The target is a DUF3253 domain-containing protein.

Target sequence: MSQLIEDTILVLLSQVRDGESISPNDVAKTIDRENWQRELPKIRAVIIGLARQEKLQVLRKGKPIEPEGFKGVYRVRLPVAE

Starting antibody Fv, numbered sequentially along each chain: VH: EVQLVESGGGLVKPGGSLKLSCTASGFTFSDYDMSWVRQTPEKRLEWVAFISHDGSETYYPDTVKGRFTISRDNAENTLYLQMSSLKSEDTAIYYCARSVLNVLMYWGLGTTLTVSS VL: DIQMTQSPSSLSASLGGRVTITCKASQDIDNRLAWYQHKPGKGPRLLIHYAKTLFPGIPSRFSGSGSGRDYSFSISNLEPEDVATYYCLQFKDGYSFGAGTKLELK

The predicted pose of the binder on its target:
């Protein structure tokens, strides 16, 4: 399941323009359209792990945040190059 | 580690039948859509079959439709390709490949089918 | 059906050099294009998907670009392990592969 979630995130992020983000709801609906809300906790856990590995960034209100302990609505994107 | 291992290839006469297998390990097989792709002696790659992760959808190009049947056994982590009415142009190396959103991410080692008189 | 025209059919280049391979689709494929490396006795290896996204574990000396119908793939700082045949694949409507490009070192 976590490998499928990672693969899905990677493909969905490759479909948007550089610097653009996707929501965890987009990932969830891709995996299980009918019961997607139940996928959100697993998706969040995978996203936190990927962010700790610096493979993606978690955004709130358009700004990158630390993956630890955040709450509320968020989006994800590929890391922006320095 | 993701592994896909094809087997069951061999030499078959025109008009014959053969069933290929692909055994998966290192991932949750039932999560992924699967395809068969073949490489002809001319080194061309051709897609020949698709099956969805739960087996509910299958698709084939016209070149094999009606002659090939893709199936899967998710309990045994195995993908199959049943081939019948084989022709010389079916001679190829056959690969299984797993996919997400139609991206073929990992491919097997291949098994060789030769259709010859 | 979508046809892929891949050029050139073969390349010869020096170690440390750079090569570019192109694929042209018969219609707009909206970046639904992947690049594969294939060596004898092994299965194809995904390098790049969605035209420009490196697959995990692939070195950054591989790159892809393009849009619409016209796509390019490049290898910089060529190494001996890069000797292989390279294929593009469109996945917009069914699957269609380019004819392949055989890369050799001088």
């Amino acid at each position: 399941m976590s490998q499928l979630i990672e693969d899905t995130i990677l493909v969905l992020l490759s479909q948007v323009r550089d610097g653009e983000s996707i929501s965890p709801n987009d990932v969830a609906k891709t995996i299980d359209r009918e019961n997607w809300q139940r996928e959100l906790p697993k998706i969040r856990a995978v996203i936190i792990g990927l962010a700790r590995q610096e493979k993606l960034q978690v955004l709130r209100k358009g700004k990158p945040i630390e993956p630890e302990g955040f709450k509320g609505v968020y989006r994800v994107r590929l890391p922006v190059a320095e | 580690e993701v592994q896909l291992v094809e087997s069951g290839g061999g030499l078959v006469k025109p008009g014959g039948s053969l069933k290929l297998s692909c055994t998966a390990s290192g991932f949750t097989f039932s999560d992924y859509d699967m395809s068969w792709v073949r490489q002809t002696p001319e080194k061309r790659l051709e897609w020949v079959a698709f099956i969805s992760h739960d087996g509910s959808e299958t698709y084939y190009p016209d070149t094999v439709k009606g002659r090939f049947t893709i199936s899967r056994d998710n309990a045994e982590n195995t993908l199959y390709l049943q081939m019948s009415s084989l022709k010389s142009e079916d001679t190829a190396i056959y690969y299984c490949a797993r996919s997400v959103l139609n991206v073929l991410m990992y491919w097997g080692l291949g098994t060789t089918l030769t259709v010859s008189s | 059906d979508i046809q892929m025209t891949q050029s050139p059919s073969s390349l010869s280049a020096s170690l440390g050099g750079r090569v570019t391979i192109t694929c042209k689709a018969s219609q707009d494929i909206d970046n639904r294009l992947a690049w594969y490396q294939h060596k004898p006795g092994k299965g194809p290896r995904l390098l790049i998907h969605y035209a420009k996204t490196l697959f995990p574990g692939i070195p950054s000396r591989f790159s892809g670009s393009g849009s619409g119908r016209d796509y390019s793939f490049s290898i910089s700082n060529l190494e001996p392990e890069d000797v292989a045949t390279y294929y593009c694949l469109q996945f917009k409507d069914g699957y269609s592969f380019g004819a392949g490009t055989k890369l050799e070192l001088k």

All structures and binding outcomes here are predictions, with no measurements behind them.

The first trial changes heavy-chain Tyr32 to Leu and Leu101 to Phe. Tyr32 packs against target Leu4 and hydrogen-bonds to its backbone and to Asp7, while Leu101 rests on target Val11, Leu12 and Thr30. The variant is predicted to bind far less strongly than the starting design, which stays the running best. No reliable pose emerges, and either mutation could be responsible.

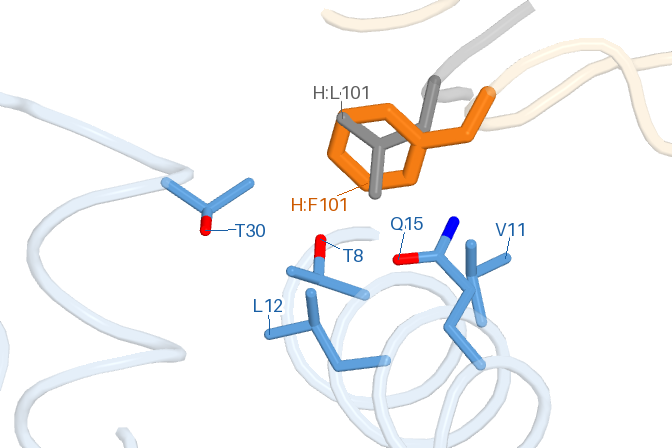
Heavy-chain Leu101 to Phe near target Val11, Leu12 and Thr30, with the old side chain gray, the new one orange and the target blue. These views use one predicted model apiece and draw its polar contacts as dashes; the discussion ignores those that don't recur across predictions.

Trial 2 pairs heavy-chain Asp31 to Gly with light-chain Tyr50 to Glu. Asp31 lies against target Leu4; Tyr50 contacts target Val11, Ser14 and Gln15, hydrogen-bonding to the last. The pair appears beneficial to predicted binding, and both mutations carry forward. Glu50 gives up Val11 but hydrogen-bonds to both Ser14 and Gln15, while Gly31 only grazes Leu4. Heavy-chain Thr28 gains a hydrogen bond to the target's Met1 backbone, and light-chain Arg32 reaches Gln15. Better polar pairing and less charge beside a leucine may both help, but this trial cannot separate them.

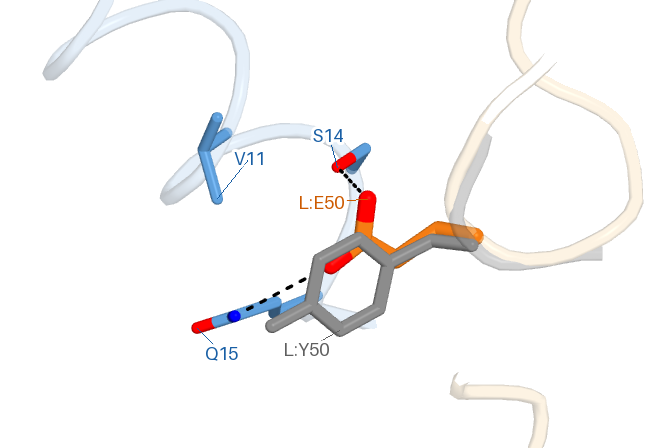
Light-chain Tyr50 to Glu beside target Val11, Ser14 and Gln15.

Trial 3 changes heavy-chain Tyr32 to Phe, removing the hydroxyl from a residue that packs and hydrogen-bonds at target Leu4 and Asp7. Checked in silico, it looks like a large downgrade. The complex has no dependable pose, suggesting that the hydroxyl helps anchor the binder in a way the ring alone cannot.

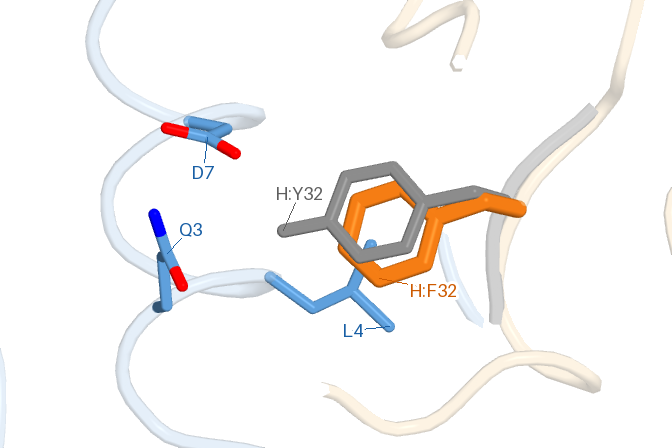
Heavy-chain Tyr32 to Phe, overlaid on the earlier design's pose, with target Gln3, Leu4 and Asp7.

Trial 4 changes heavy-chain His53 to Lys in CDR-H2, where the histidine just brushes target Ile31. Carrying Lys53, the binder forms a stronger predicted interaction and becomes the running best. The lysine hydrogen-bonds to the backbone of target Thr30 and Ile31. Its long, flexible side chain probably brings an amine to carbonyls that histidine cannot reach.

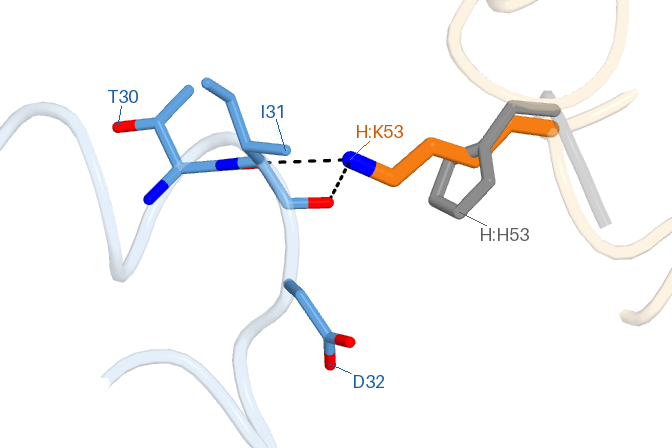
Heavy-chain His53 to Lys near target Thr30, Ile31 and Asp32.

Trial 5 returns heavy-chain Gly31 to Asp, where the glycine hardly meets target Leu4. The variant is expected to bind less strongly than the running best. Asp31 packs on Leu4 and heavy-chain Arg98 gains a hydrogen bond to target Gln3, but the bonds from Thr28 to target Met1 and from Lys53 to target Thr30 disappear. A side chain here may shift the binder away from those backbone contacts.

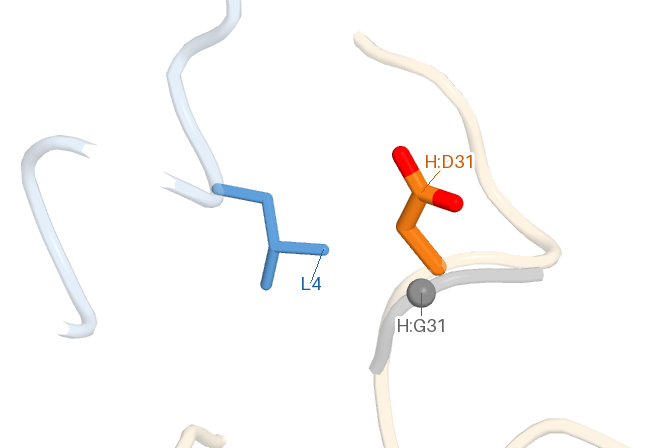
Heavy-chain Gly31 to Asp beside target Leu4.

Trial 6 changes heavy-chain Met105 to Phe in CDR-H3, where the methionine sits against target Asp7. The mutation appears highly detrimental to modelled binding. Phe105 keeps Asp7 and adds target Val11, so the contacts do not explain the drop. A rigid ring may fit less comfortably than a flexible methionine.

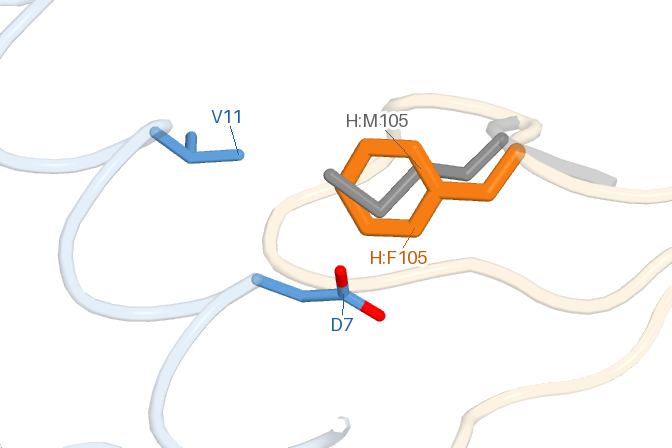
Heavy-chain Met105 to Phe beside target Asp7 and Val11.

Trial 7 combines heavy-chain Tyr106 to Phe with light-chain Phe55 to Leu. Tyr106 lightly touches target Gln3 and Asp7, and Phe55 packs against target Leu10. In silico, the combination looks like a downgrade. Phe106 has no lasting target contact, while Leu55 still meets Leu10. Light-chain His49 trades its packing on Leu10 and Val11 for a hydrogen bond to target Ser14. Poorer hydrophobic coverage may matter, though neither mutation can be singled out.

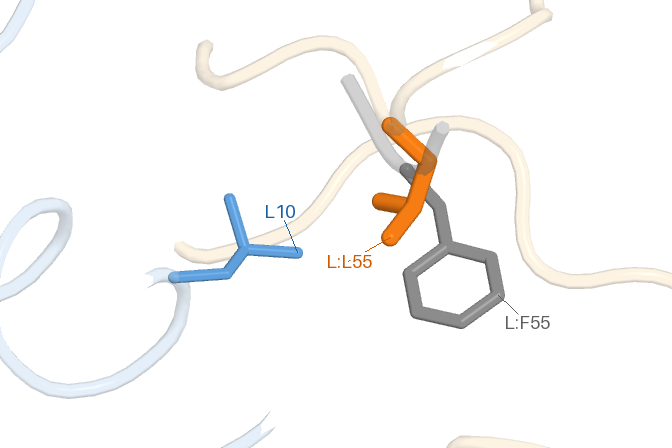
Light-chain Phe55 to Leu beside target Leu10.

Trial 8 changes heavy-chain Tyr32 to Asn and Leu101 to Ile. The original residues engage target Leu4 and Asp7, and target Val11, Leu12 and Thr30, respectively. With both mutations, the computed interaction is far weaker than that of the running best. No trustworthy pose is found. Asparagine is probably too short to replace tyrosine's hydrogen bonds, and the effect of isoleucine cannot be read separately.

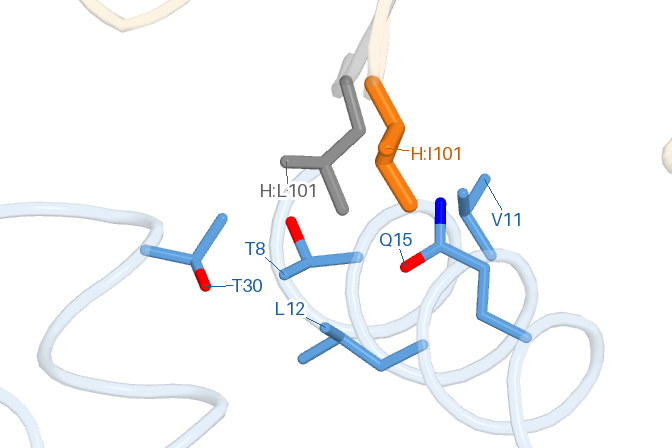
Heavy-chain Leu101 to Ile, overlaid on the earlier design's pose, with target Val11, Leu12 and Thr30.

Trial 9 changes heavy-chain Val100 to His, where the valine rests against target Thr8. The variant seems, by prediction, to bind much less strongly than the running best. Its placement on the target is uncertain, perhaps because a larger, polar ring does not fit so close to the helix.

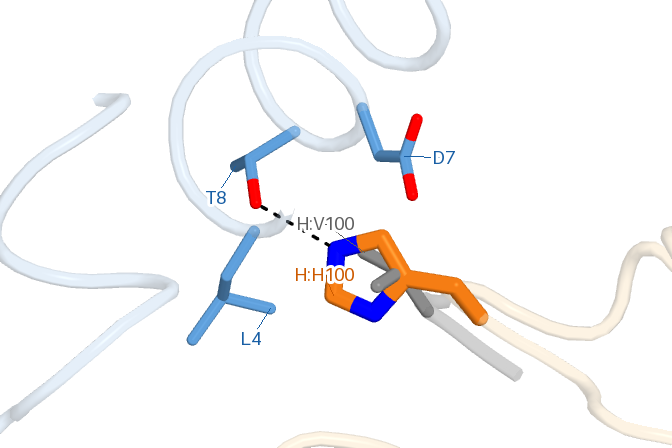
Heavy-chain Val100 to His near target Leu4, Asp7 and Thr8.

Trial 10 makes light-chain Phe55 to Leu on its own, replacing the ring that covers target Leu10. This appears very detrimental to predicted binding. Leu55 has no consistent target contact, and light-chain His49 moves from target Val11 to Ser14, although heavy-chain Met105 picks up Val11. His49 shifts similarly in trial 7, so the ring may support its neighbour's packing. Why the single mutation fares worse than the pair is unclear.

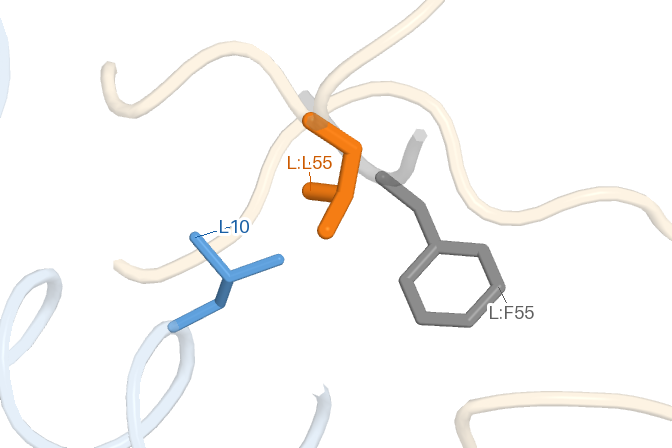
Light-chain Phe55 to Leu, as a single mutation, near target Leu10.

Trial 11 changes light-chain His49 to Ile, at a framework position that contacts target Leu10 and Val11. Checked in silico, it looks like an upgrade, and it becomes the running best. Ile49 keeps both contacts and extends to target Ser14. Heavy-chain Met105 now also reaches Val11, and Tyr106 hydrogen-bonds to target Gln3. An aliphatic side chain likely suits this hydrophobic patch better than a polar imidazole.

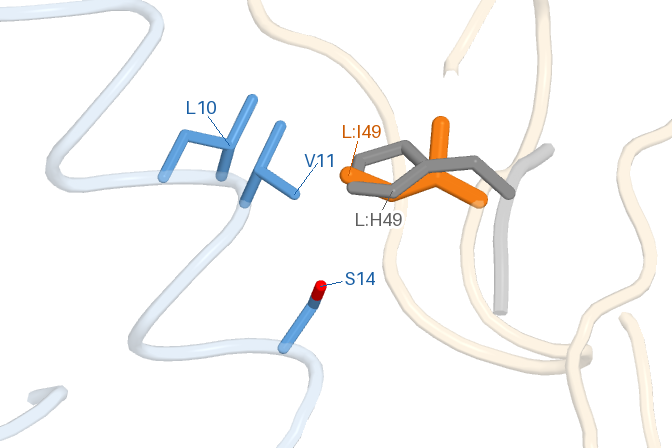
Light-chain His49 to Ile beside target Leu10, Val11 and Ser14.

Trial 12 changes heavy-chain Thr28 to Ser, where the threonine hydrogen-bonds to the backbone of target Met1. Carrying Ser28, the binder forms a predicted interaction that about matches the running best, so Thr28 stays. Serine makes only glancing contact with Met1, suggesting that this bond to the chain's end contributes little by itself.

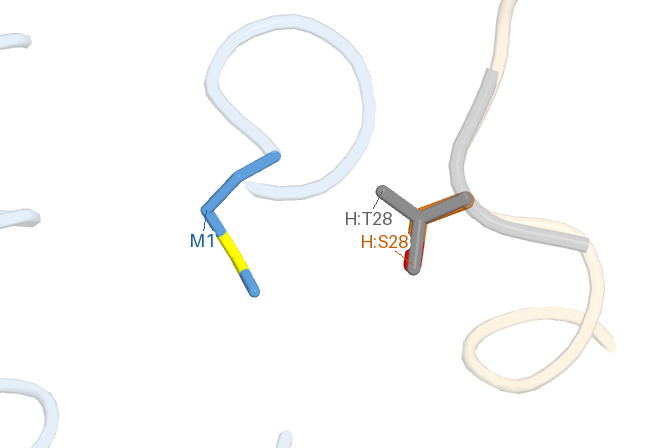
Heavy-chain Thr28 to Ser beside target Met1.

Trial 13 changes heavy-chain Tyr32 to Trp, again replacing the residue that hydrogen-bonds to target Asp7 and the Leu4 backbone. The variant is predicted to bind far less strongly than the running best. Once more, no reliable pose results. Tryptophan is aromatic and can donate a hydrogen bond, but the site apparently needs tyrosine's particular shape and hydroxyl position.

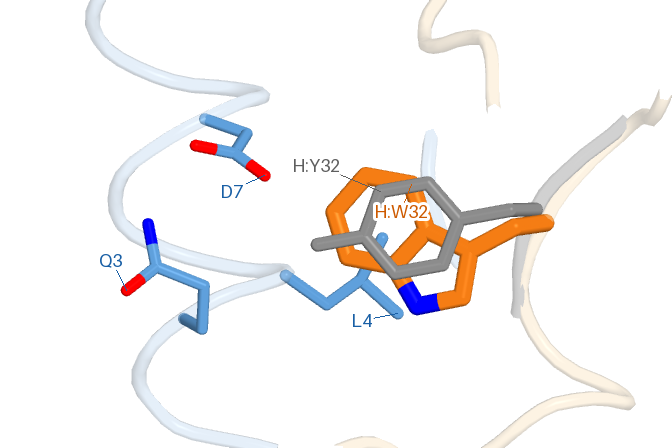
Heavy-chain Tyr32 to Trp, overlaid on the earlier design's pose, with target Gln3, Leu4 and Asp7.

Trial 14 changes heavy-chain Leu101 to Gln, where the leucine nestles against target Val11, Leu12 and Thr30. The mutation appears detrimental to computed binding. Gln101 keeps Val11 and Thr30 but loses Leu12, and light-chain Glu50 loses its hydrogen bond to target Gln15. A polar amide is probably a poor match for this largely nonpolar site.

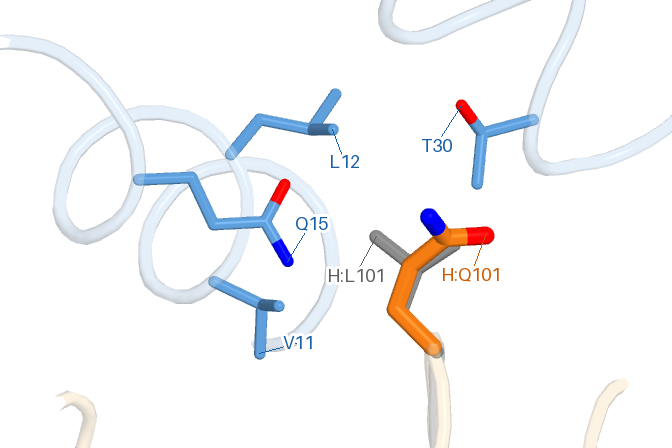
Heavy-chain Leu101 to Gln near target Val11, Leu12, Gln15 and Thr30.

Trial 15 repeats heavy-chain Gly31 to Asp, now with light-chain Ile49 present and the glycine still skimming target Leu4. In silico, it looks like a downgrade. Asp31 packs against Leu4, and the heavy chain gains contacts with target Gln3 and Asp7. However, the Thr28 and Lys53 bonds to target Met1 and Thr30 go again, as does Tyr32's packing on Asp7. The repeated shift suggests that glycine lets the binder seat better.

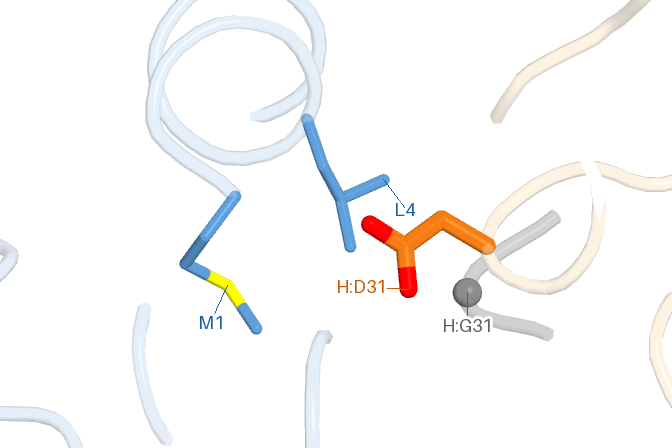
Heavy-chain Gly31 to Asp near target Met1 and Leu4.

Trial 16 makes heavy-chain Leu101 to Phe alone, at the site formed by target Val11, Leu12 and Thr30. Carrying Phe101, the binder forms a far weaker predicted interaction than the running best. The ring touches the same residues, so lost contacts do not account for this. Together with the glutamine result, it suggests that both size and hydrophobicity matter here.

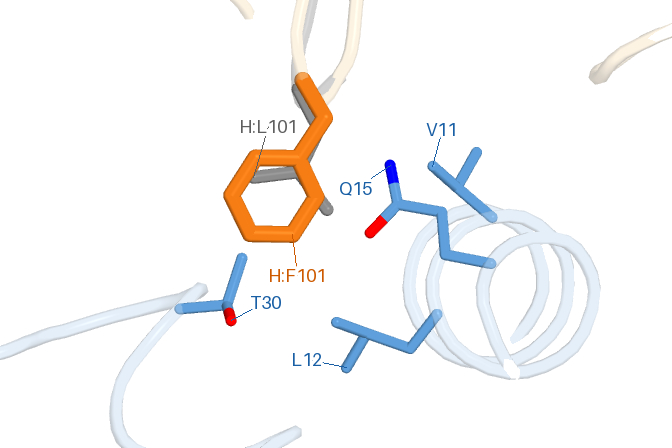
Heavy-chain Leu101 to Phe, as a single mutation, near target Val11, Leu12, Gln15 and Thr30.

The overall best is the trial 11 design, carrying heavy-chain Asp31 to Gly and His53 to Lys, and light-chain His49 to Ile and Tyr50 to Glu. It is predicted to bind far better than the starting design, with moderate confidence in the modelled interface.

Final sequence: VH: EVQLVESGGGLVKPGGSLKLSCTASGFTFSGYDMSWVRQTPEKRLEWVAFISKDGSETYYPDTVKGRFTISRDNAENTLYLQMSSLKSEDTAIYYCARSVLNVLMYWGLGTTLTVSS VL: DIQMTQSPSSLSASLGGRVTITCKASQDIDNRLAWYQHKPGKGPRLLIIEAKTLFPGIPSRFSGSGSGRDYSFSISNLEPEDVATYYCLQFKDGYSFGAGTKLELK

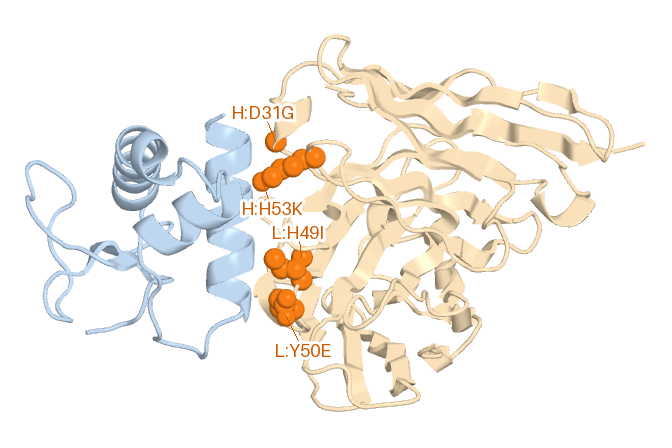
The final complex, with the target pale blue, the binder pale orange and the side chains that differ from the start as orange spheres.

The predictions favor a binder that follows the target's first helix, pairing its polar groups and closely fitting its hydrophobic ones. Target Leu4 and Asp7 call for heavy-chain Tyr32, with both ring and hydroxyl, and Gly31 beside it. Target Val11, Leu12 and Thr30 suit a medium-sized aliphatic residue, heavy-chain Leu101, while small Val100 and flexible Met105 fit near Thr8 and Asp7. Target Leu10 favors hydrophobic cover from light-chain Ile49 and Phe55.

At the edges, the models favor a long hydrogen-bond donor, heavy-chain Lys53, for the target's Thr30 and Ile31 backbone. Light-chain Glu50 pairs with target Gln15 and Lys52 forms a salt bridge with Asp18, though neither is tested alone. The changes they disfavor are replacing heavy-chain Tyr32, adding rings at heavy-chain 100, 101 or 105, placing glutamine at 101 or aspartate at 31, and shrinking light-chain Phe55.